# Editing a minibinder against Streptomyces ScpB

The target was the SMC-Scp complex subunit ScpB from Streptomyces.

Target sequence: MGCDEVLALLREREAACRREAERLRGEAERIAGLLVVCEQELARVATACQVVGELPAAHGEAGSGRGRLPAPRAEVSGTVGSQAAEGSGEFTGRMLGVLAAYAGPVRCRQVVEGLGLEAVPREVERVRHQLKKAAAAGRVVQTPGGLFTLARGGAAARG

Starting binder: SYEEYENLSDEEFEELMERFRAAFERIFEYEKSNPDKGEIAYDVIYDIKREIVKERRRARRRQ

In silico complex, binder last:
Amino acid sequence: MGCDEVLALLREREAACRREAERLRGEAERIAGLLVVCEQELARVATACQVVGELPAAHGEAGSGRGRLPAPRAEVSGTVGSQAAEGSGEFTGRMLGVLAAYAGPVRCRQVVEGLGLEAVPREVERVRHQLKKAAAAGRVVQTPGGLFTLARGGAAARG
Amino acid sequence: SYEEYENLSDEEFEELMERFRAAFERIFEYEKSNPDKGEIAYDVIYDIKREIVKERRRARRRQ
């Protein structure tokens, strides 16, 4: 019957359209994922701009005065040797252990405190550097809010 | 892209690094009263600084 052949052709067309629709939905999901990442970064940058705009207008001096202040003149209290002897692998292990002790993502400052270090700018920057390295190595995950946590299996990822 | 920063003079580059350091000091204090926003700001600015340093190191190796 000619109607049976037409119906079969219509069903073939219907199947092809469904396959193409599914392919397009997959592509749209991929693009939507990329957009979410971009929007998150835009929000992060906007927050940073807001913070910088709210900082006290304390100075515009070149050099910041950091090098001019004879702060701790390398008054190293004699503990430098033993603390300076801590290997990078040992430090990383302690840092990951601190992250494992928290129930969820934490700020860099909380990691500094968990390591028993003084929460001052120098130590915060040092720990942030190590956290960013660990994140690049896949051991740590940084949230959009800038918080840090172990990657899934991160503490045991490297034997 | 931070291409315009890869060709700074040594003096201009040092000045830029000092401005980053000063900003980090102030953001550190900001975090005491605004920890969520302070952490985000520090992280974003840290990444920018690192990218500029990496681009300058690449440019100097090409000389």

Every structure here, and every gain, loss or tie in binding, was a computational estimate rather than a measurement.

## The faces of the two helices

The first mutant carried R21Y in the binder's first helix, where Arg21 had no steady target contact. Predicted affinity held steady. The tyrosine packed against target Glu125, but binder Glu25 lost target Pro121, perhaps an even trade. The starting design remained the current lead.

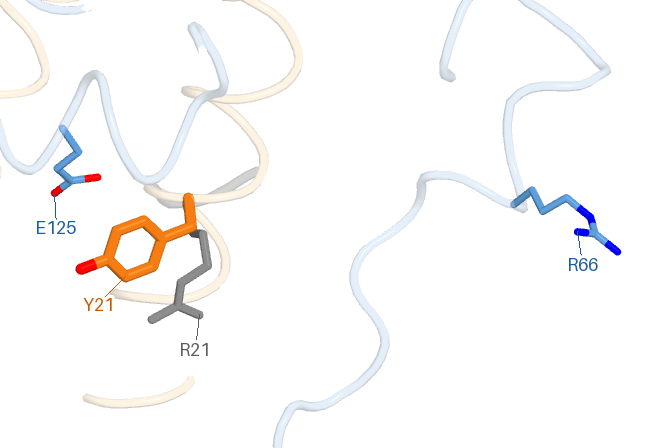
R21Y near target Arg66 and Glu125, with the old side chain gray, the new one orange and target residues blue. The close-ups each come from a single predicted structure, whose polar contacts are dashed; only those that persist from model to model count as bonds in the text.

A41S changed a second-helix alanine that rested on target Ala48 and Val51. The short version: binding was predicted to be much worse. No reliable pose emerged, possibly because a hydroxyl was costly to bury against that nonpolar patch.

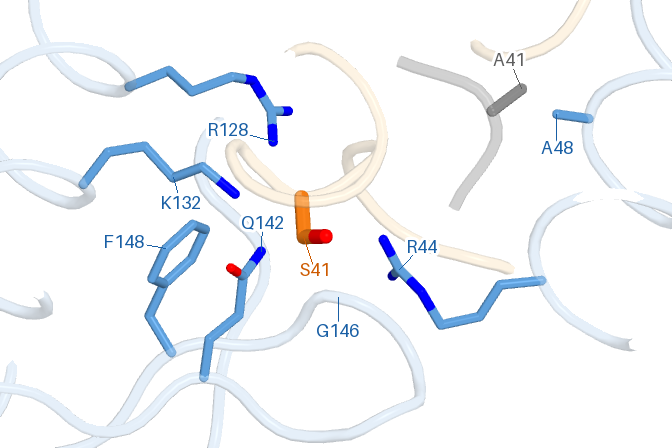
A41S overlaid on the earlier pose, near target Arg44, Ala48 and Arg128.

Y46H replaced a tyrosine that packed on target Arg128 and Lys132 and hydrogen-bonded to His129. The predicted effect was null. Histidine packed on all three without the hydrogen bond, and binder Arg50 picked up target His129, so the smaller ring seemed an adequate substitute.

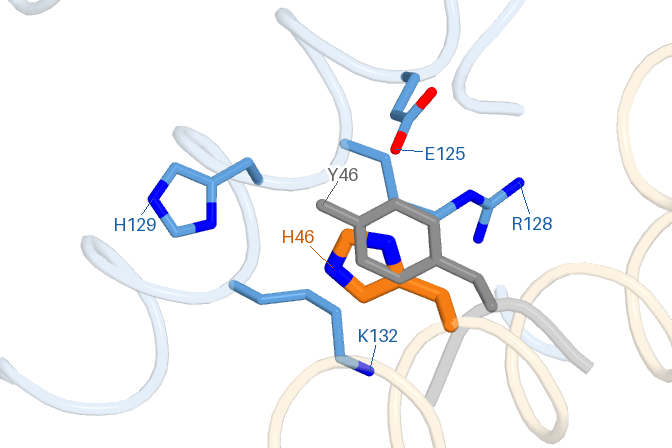
Y46H among target Glu125, Arg128, His129 and Lys132.

Next came E25A/K37E/Y42H/D43Y. Binder Glu25, Lys37 and Tyr42 had touched target Pro121, Thr47 and Arg128, respectively, while binder Asp43 formed salt bridges with target Arg44, Arg128 and Lys132 and a hydrogen bond with Gln142. Modelled affinity fell sharply, and the binder could not be placed with confidence. Losing the aspartate's network was a plausible cause, though this mutant could not separate the edits.

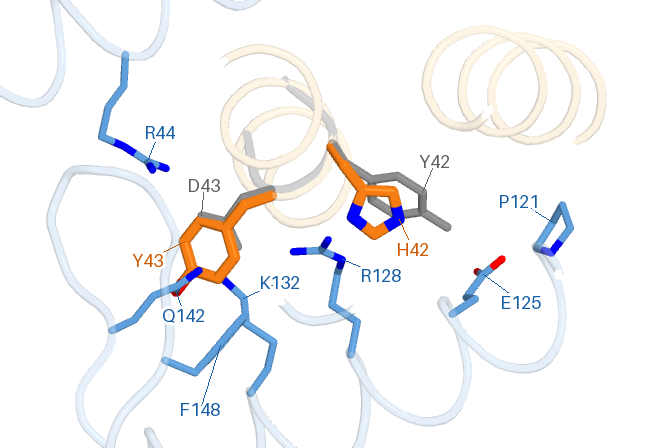
D43Y and Y42H overlaid on the earlier pose, near target Arg44, Glu125, Arg128 and Lys132.

F28L swapped out a first-helix ring that lay against target Arg109, Ala119, Val120, Pro121 and Val124. In short, predicted binding was better, and this mutant became the current lead. Leucine kept the last three contacts and made a backbone hydrogen bond to target Arg109, while binder Phe24 reached target Pro121. The smaller side chain may have let the helix settle more snugly.

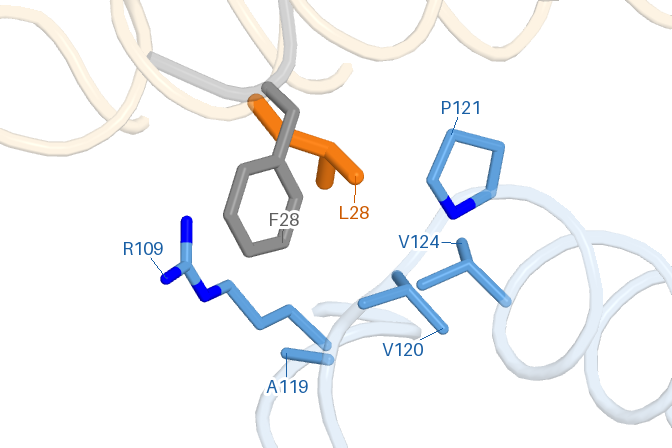
F28L beside target Arg109, Val120, Pro121 and Val124.

R21Y/Y46H revisited two edits on that background, where binder Arg21 touched target Pro121 and binder Tyr46 touched target Glu125, Arg128, His129 and Lys132. The predicted effect was favorable, making this the current lead. Tyr21 covered target Pro121 and Glu125, His46 kept its position's contacts, and both His46 and binder Tyr42 hydrogen-bonded to target Glu125. Binder Val44 lost target Val45. Each edit had been neutral alone, so the gain may have depended on their pairing or on Leu28.

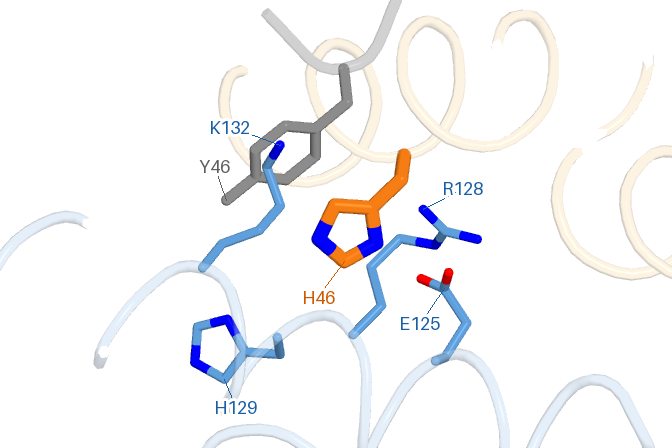
Y46H with target Glu125, Arg128, His129 and Lys132.

R26K altered an arginine that leaned on target Leu55. Computed affinity stayed about level. Lysine touched target Leu55 and Ala57, and binder Glu31 gained a salt bridge to target Arg109. Either long side chain apparently served, and the lead was unchanged.

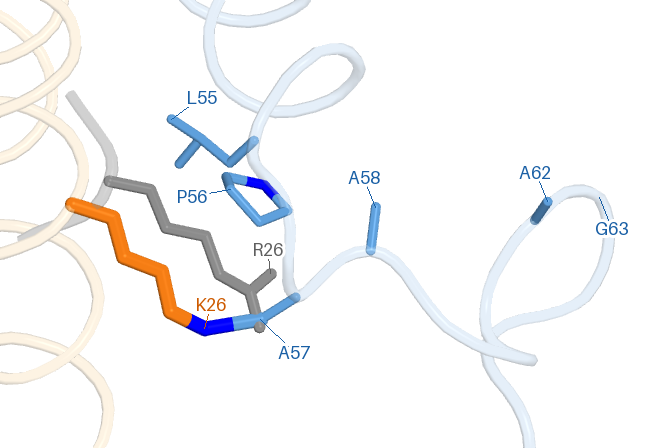
R26K beside target Leu55, Pro56 and Ala57.

## The basic cluster and its surroundings

D43Y, on its own this time, removed the aspartate linking target Arg44, Arg128, Lys132 and Gln142. The short version: predicted binding was far weaker, with no dependable pose. A bulky neutral ring could not offset three positive charges as a compact carboxylate could, which probably explained the loss. This edit alone could have accounted for the earlier four-edit result.

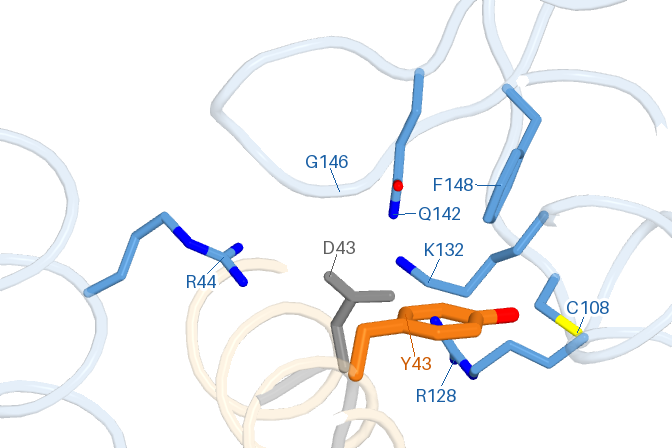
D43Y overlaid on the earlier pose, near target Arg44, Arg128, Lys132 and Gln142.

Y42W/K49R enlarged two second-helix residues. Tyr42 had packed on target Val124, Glu125 and Arg128 and hydrogen-bonded to Glu125, with which binder Lys49 formed a salt bridge. The predicted effect was strongly unfavorable. Arg49 kept the bridge, and Trp42 added target Pro121 but lacked the hydrogen bond. The binder shifted, pulling its Tyr21 and Phe24 off target Glu125 and its Glu25 off target Pro121. Crowding by tryptophan was plausible, but neither edit was tested alone.

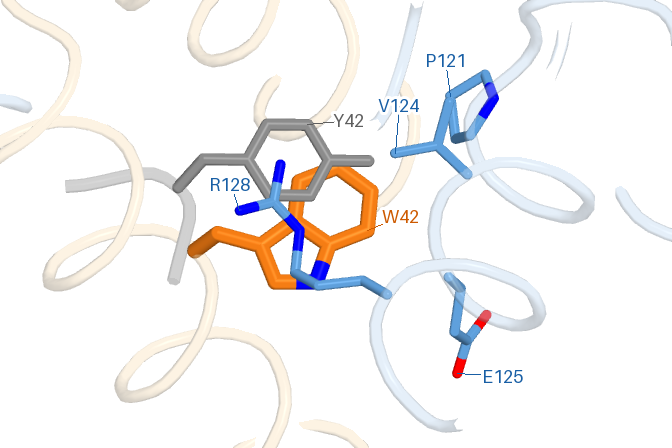
Y42W against target Pro121, Val124, Glu125 and Arg128.

R50M changed an arginine that only grazed target His129. Expected affinity was about the same. Methionine was equally peripheral, suggesting that charge mattered little here, and the binder's Glu31 again bridged to target Arg109. The edit was set aside.

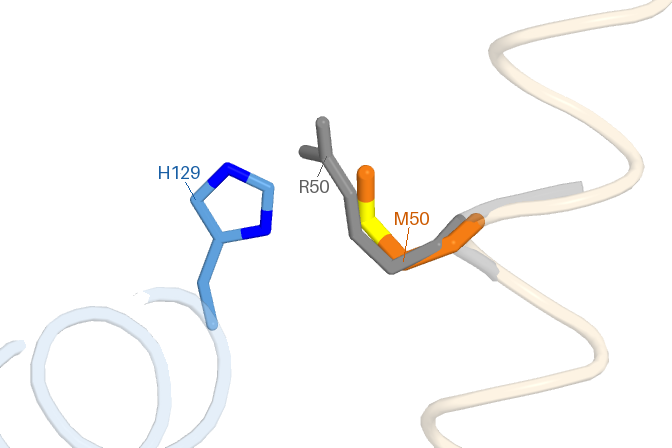
R50M near target His129.

E14Q neutralized a first-helix glutamate with no lasting target contact. In brief, modelled binding was essentially unchanged. Glutamine found no partner either, as expected for a position outside the interface.

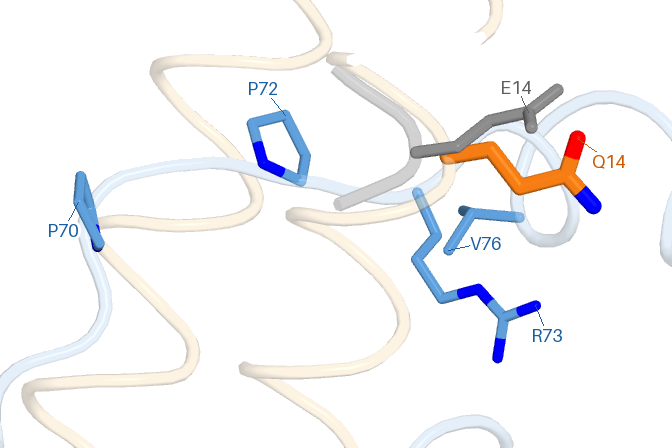
E14Q with target Pro70, Pro72, Arg73 and Val76.

L28I/V44M/I45M/K49A spanned both helices. Binder Leu28 had engaged target Arg109, Pro121 and Val124, and binder Val44 touched target Arg44 and Ala48. Binder Ile45 skimmed target Val52, and Lys49 paired with target Glu125. The computed effect was heavily unfavorable. Met44 added target Val45 and Met45 stayed marginal, but Ile28 and Ala49 held no steady contacts. The pose moved, separating binder Asp43 from target Arg44 and binder Tyr21 from target Glu125. Isoleucine's branching near the backbone or the missing lysine charge could each have contributed.

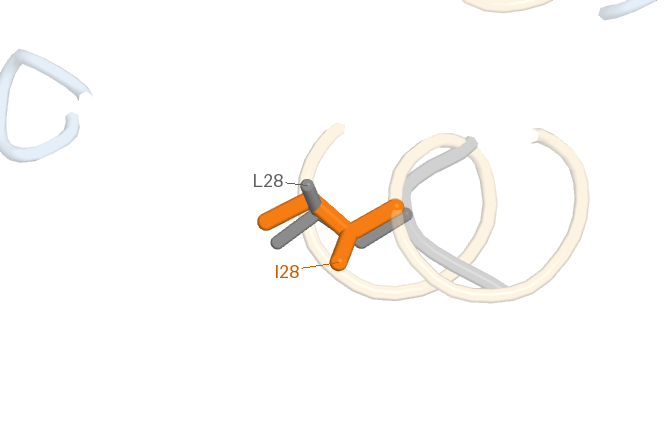
L28I, with the old binder laid onto the new pose.

E14W/Y21V replaced the unengaged Glu14 and the tyrosine covering target Pro121 and Glu125. Predicted affinity dropped steeply, and no convincing pose remained. Valine was short for that reach and is a poor helix former, though the tryptophan may have shared the blame.

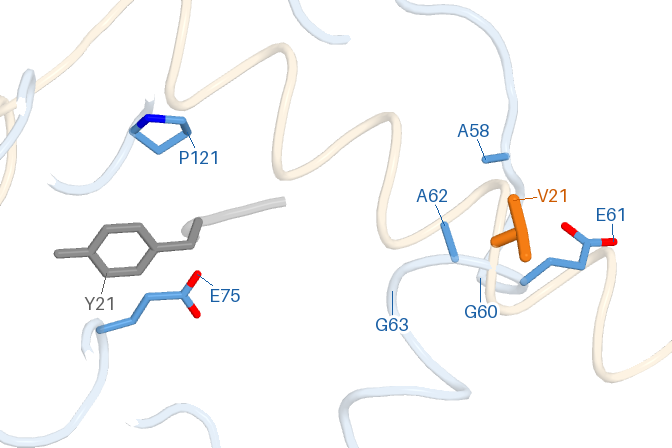
Y21V overlaid on the earlier pose, near target Ala58, Glu61 and Pro121.

In M17F/I27M/E39M/D47E, the original Met17 had no stable contact and Ile27 brushed target Val51 and Leu55. Binder Glu39 packed on target Arg107 and Gly146, hydrogen-bonded to the Cys108 backbone and paired with Arg128, while binder Asp47 paired with target Lys132. The upshot was a prediction of much worse binding, without a trustworthy pose. Methionine could not reproduce Glu39's polar bonds, making it the main suspect among edits that were never separated.

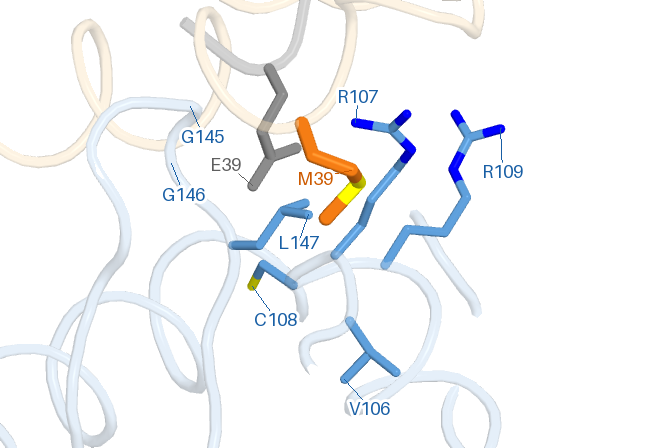
E39M overlaid on the earlier pose, near target Arg107, Cys108 and Gly146.

I27L/K32R/Y42M/R50M changed three marginal residues and a well-connected one. Binder Ile27 had lightly touched target Val51 and Leu55, Lys32 target Arg109, and Arg50 target His129. Binder Tyr42 lay on target Val124, Glu125 and Arg128, hydrogen-bonding to Glu125. The predicted effect was favorable, and all four edits entered the current lead.

Leu27 packed on target Leu55, but Met42 and Met50 scarcely met the target, and Arg32 sat near the like charge of target Arg109. Those contacts explained little. The gain may have come from new salt bridges elsewhere, joining binder Glu18, Glu31 and Asp47 to target Arg122, Arg109 and Arg44, respectively. No single edit could be credited.

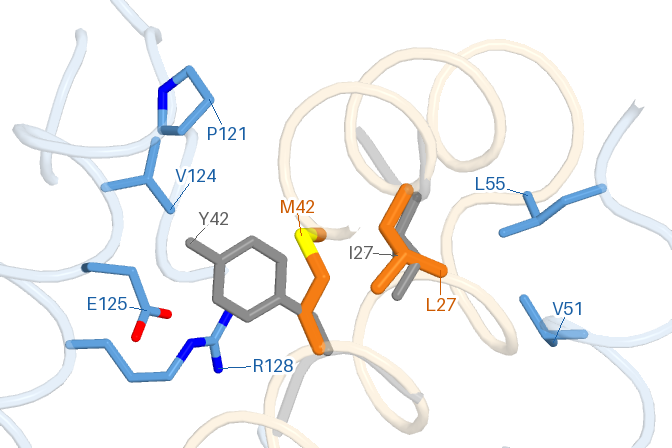
Y42M and I27L with target Val51, Leu55, Glu125 and Arg128.

E39R reversed the charge of the residue that held target Arg107, Cys108, Gly146 and Arg128. Modelled affinity fell a long way. The arginine made no steady contact, and the binder moved, its Glu18 and Tyr21 leaving target Arg122 for Lys132. Repulsion from the target's arginines was the likely reason.

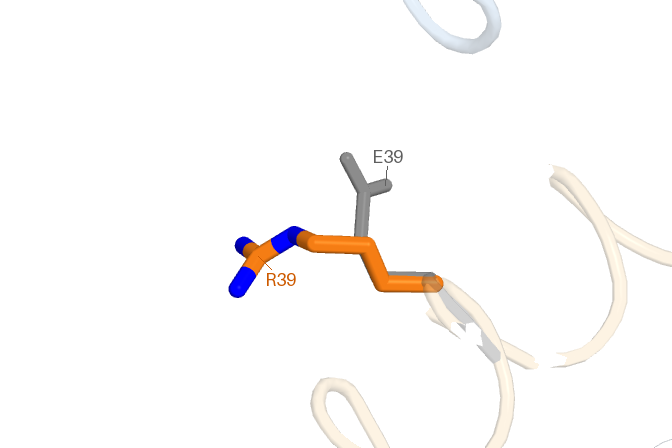
E39R, with the old binder laid onto the new pose.

## The Pro121 and Leu55 patches

F24H replaced a first-helix ring packed on target Pro121 and Glu125. The short version: computed binding was worse. Histidine touched target Pro121 and Val124 instead, while binder Glu18 and Tyr21 both lost target Arg122. A smaller, more polar ring probably supported this stretch less well.

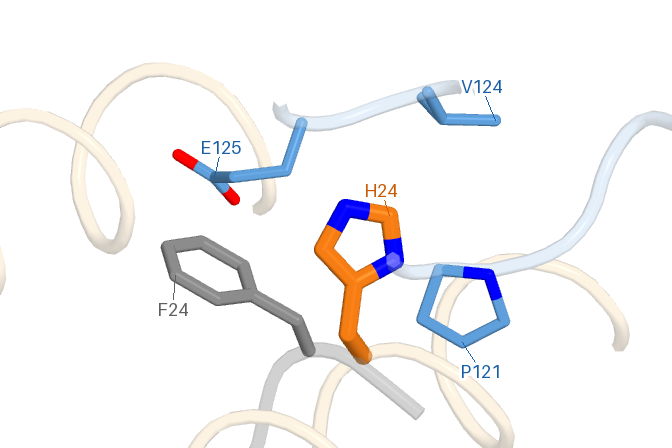
F24H beside target Pro121, Val124 and Glu125.

R26V/A41F edited an arginine that touched target Leu55 and hydrogen-bonded to the Pro56 backbone, along with the alanine on target Ala48 and Val51. The computed effect was roughly null, so the lead stood. The pose shifted, neither new residue made steady contact, and binder Tyr30 lost target Val51, Glu54 and Leu55. The contacts did not explain why this cost so little.

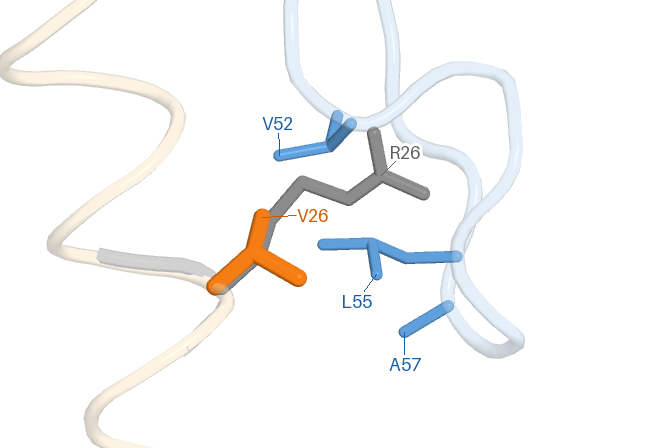
R26V near target Val52, Leu55 and Ala57, with the old binder laid onto the new pose.

Y21E/H46Y replaced the tyrosine on target Pro121, Arg122 and Glu125, and the histidine that hydrogen-bonded to target Glu125 and packed on Arg128, His129 and Lys132. Predicted affinity fell sharply. Glu21 paired with target Lys132, Tyr46 lay on target Pro121 and Glu125, and binder Glu18 lost target Arg122. Since Tyr46 had been tolerated earlier, placing an acid near target Glu125 seemed the likelier trigger, though it was not isolated.

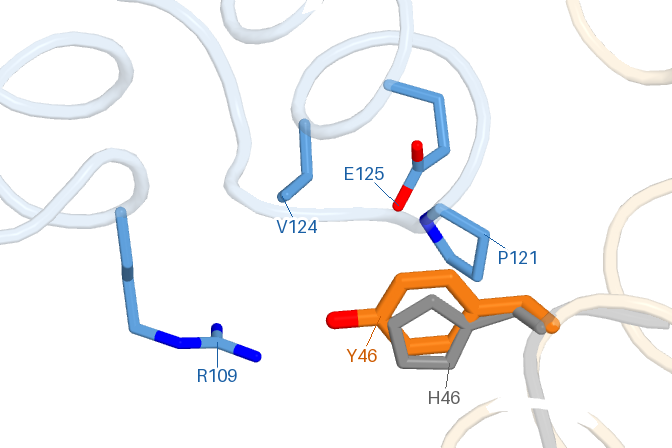
H46Y near target Arg109, Pro121, Val124 and Glu125, with the old binder laid onto the new pose.

## The whole interface

The best design overall carried R21Y/I27L/F28L/K32R/Y42M/Y46H/R50M. It had a confidently modelled interface and was predicted to bind far better than the start.

Final binder: SYEEYENLSDEEFEELMERFYAAFERLLEYERSNPDKGEIAMDVIHDIKMEIVKERRRARRRQ

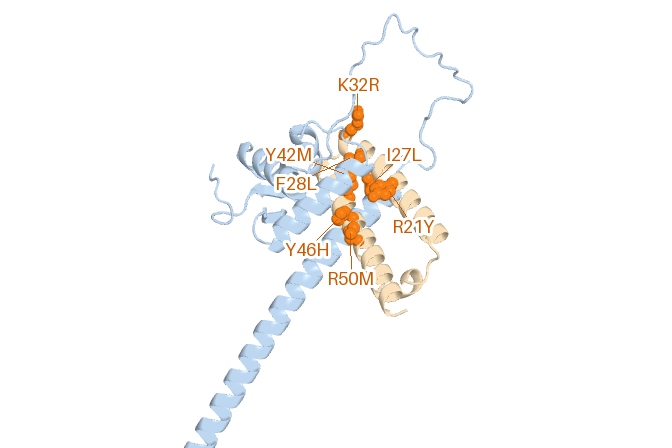
The final complex, with the target pale blue, the binder pale orange and side chains that differ from the start as orange spheres.

Above all, the predictions favored acids on the binder's second helix. Glu39, Asp43 and Asp47 together met the target's Arg44, Arg128 and Lys132, while first-helix Glu18 and Glu31 added outer salt bridges. Around target Pro121, the models preferred hydrophobic cover from binder Tyr21, Phe24 and Leu28. Target Glu125 was served by a hydrogen bond from binder His46 and the positive charge of Lys49. Binder Leu27, Tyr30, Ile40, Ala41 and Val44 packed along the target helix from Arg44 to Leu55, and binder positions 14, 26 and 50 tolerated some variation.

By these predictions, the clearest binder edits to avoid were tyrosine at 43, arginine at 39, serine at 41 and histidine at 24. Tryptophan at 42, isoleucine at 28, and valine or glutamate at 21 also appeared in mutants predicted to bind much more weakly, but only alongside other edits.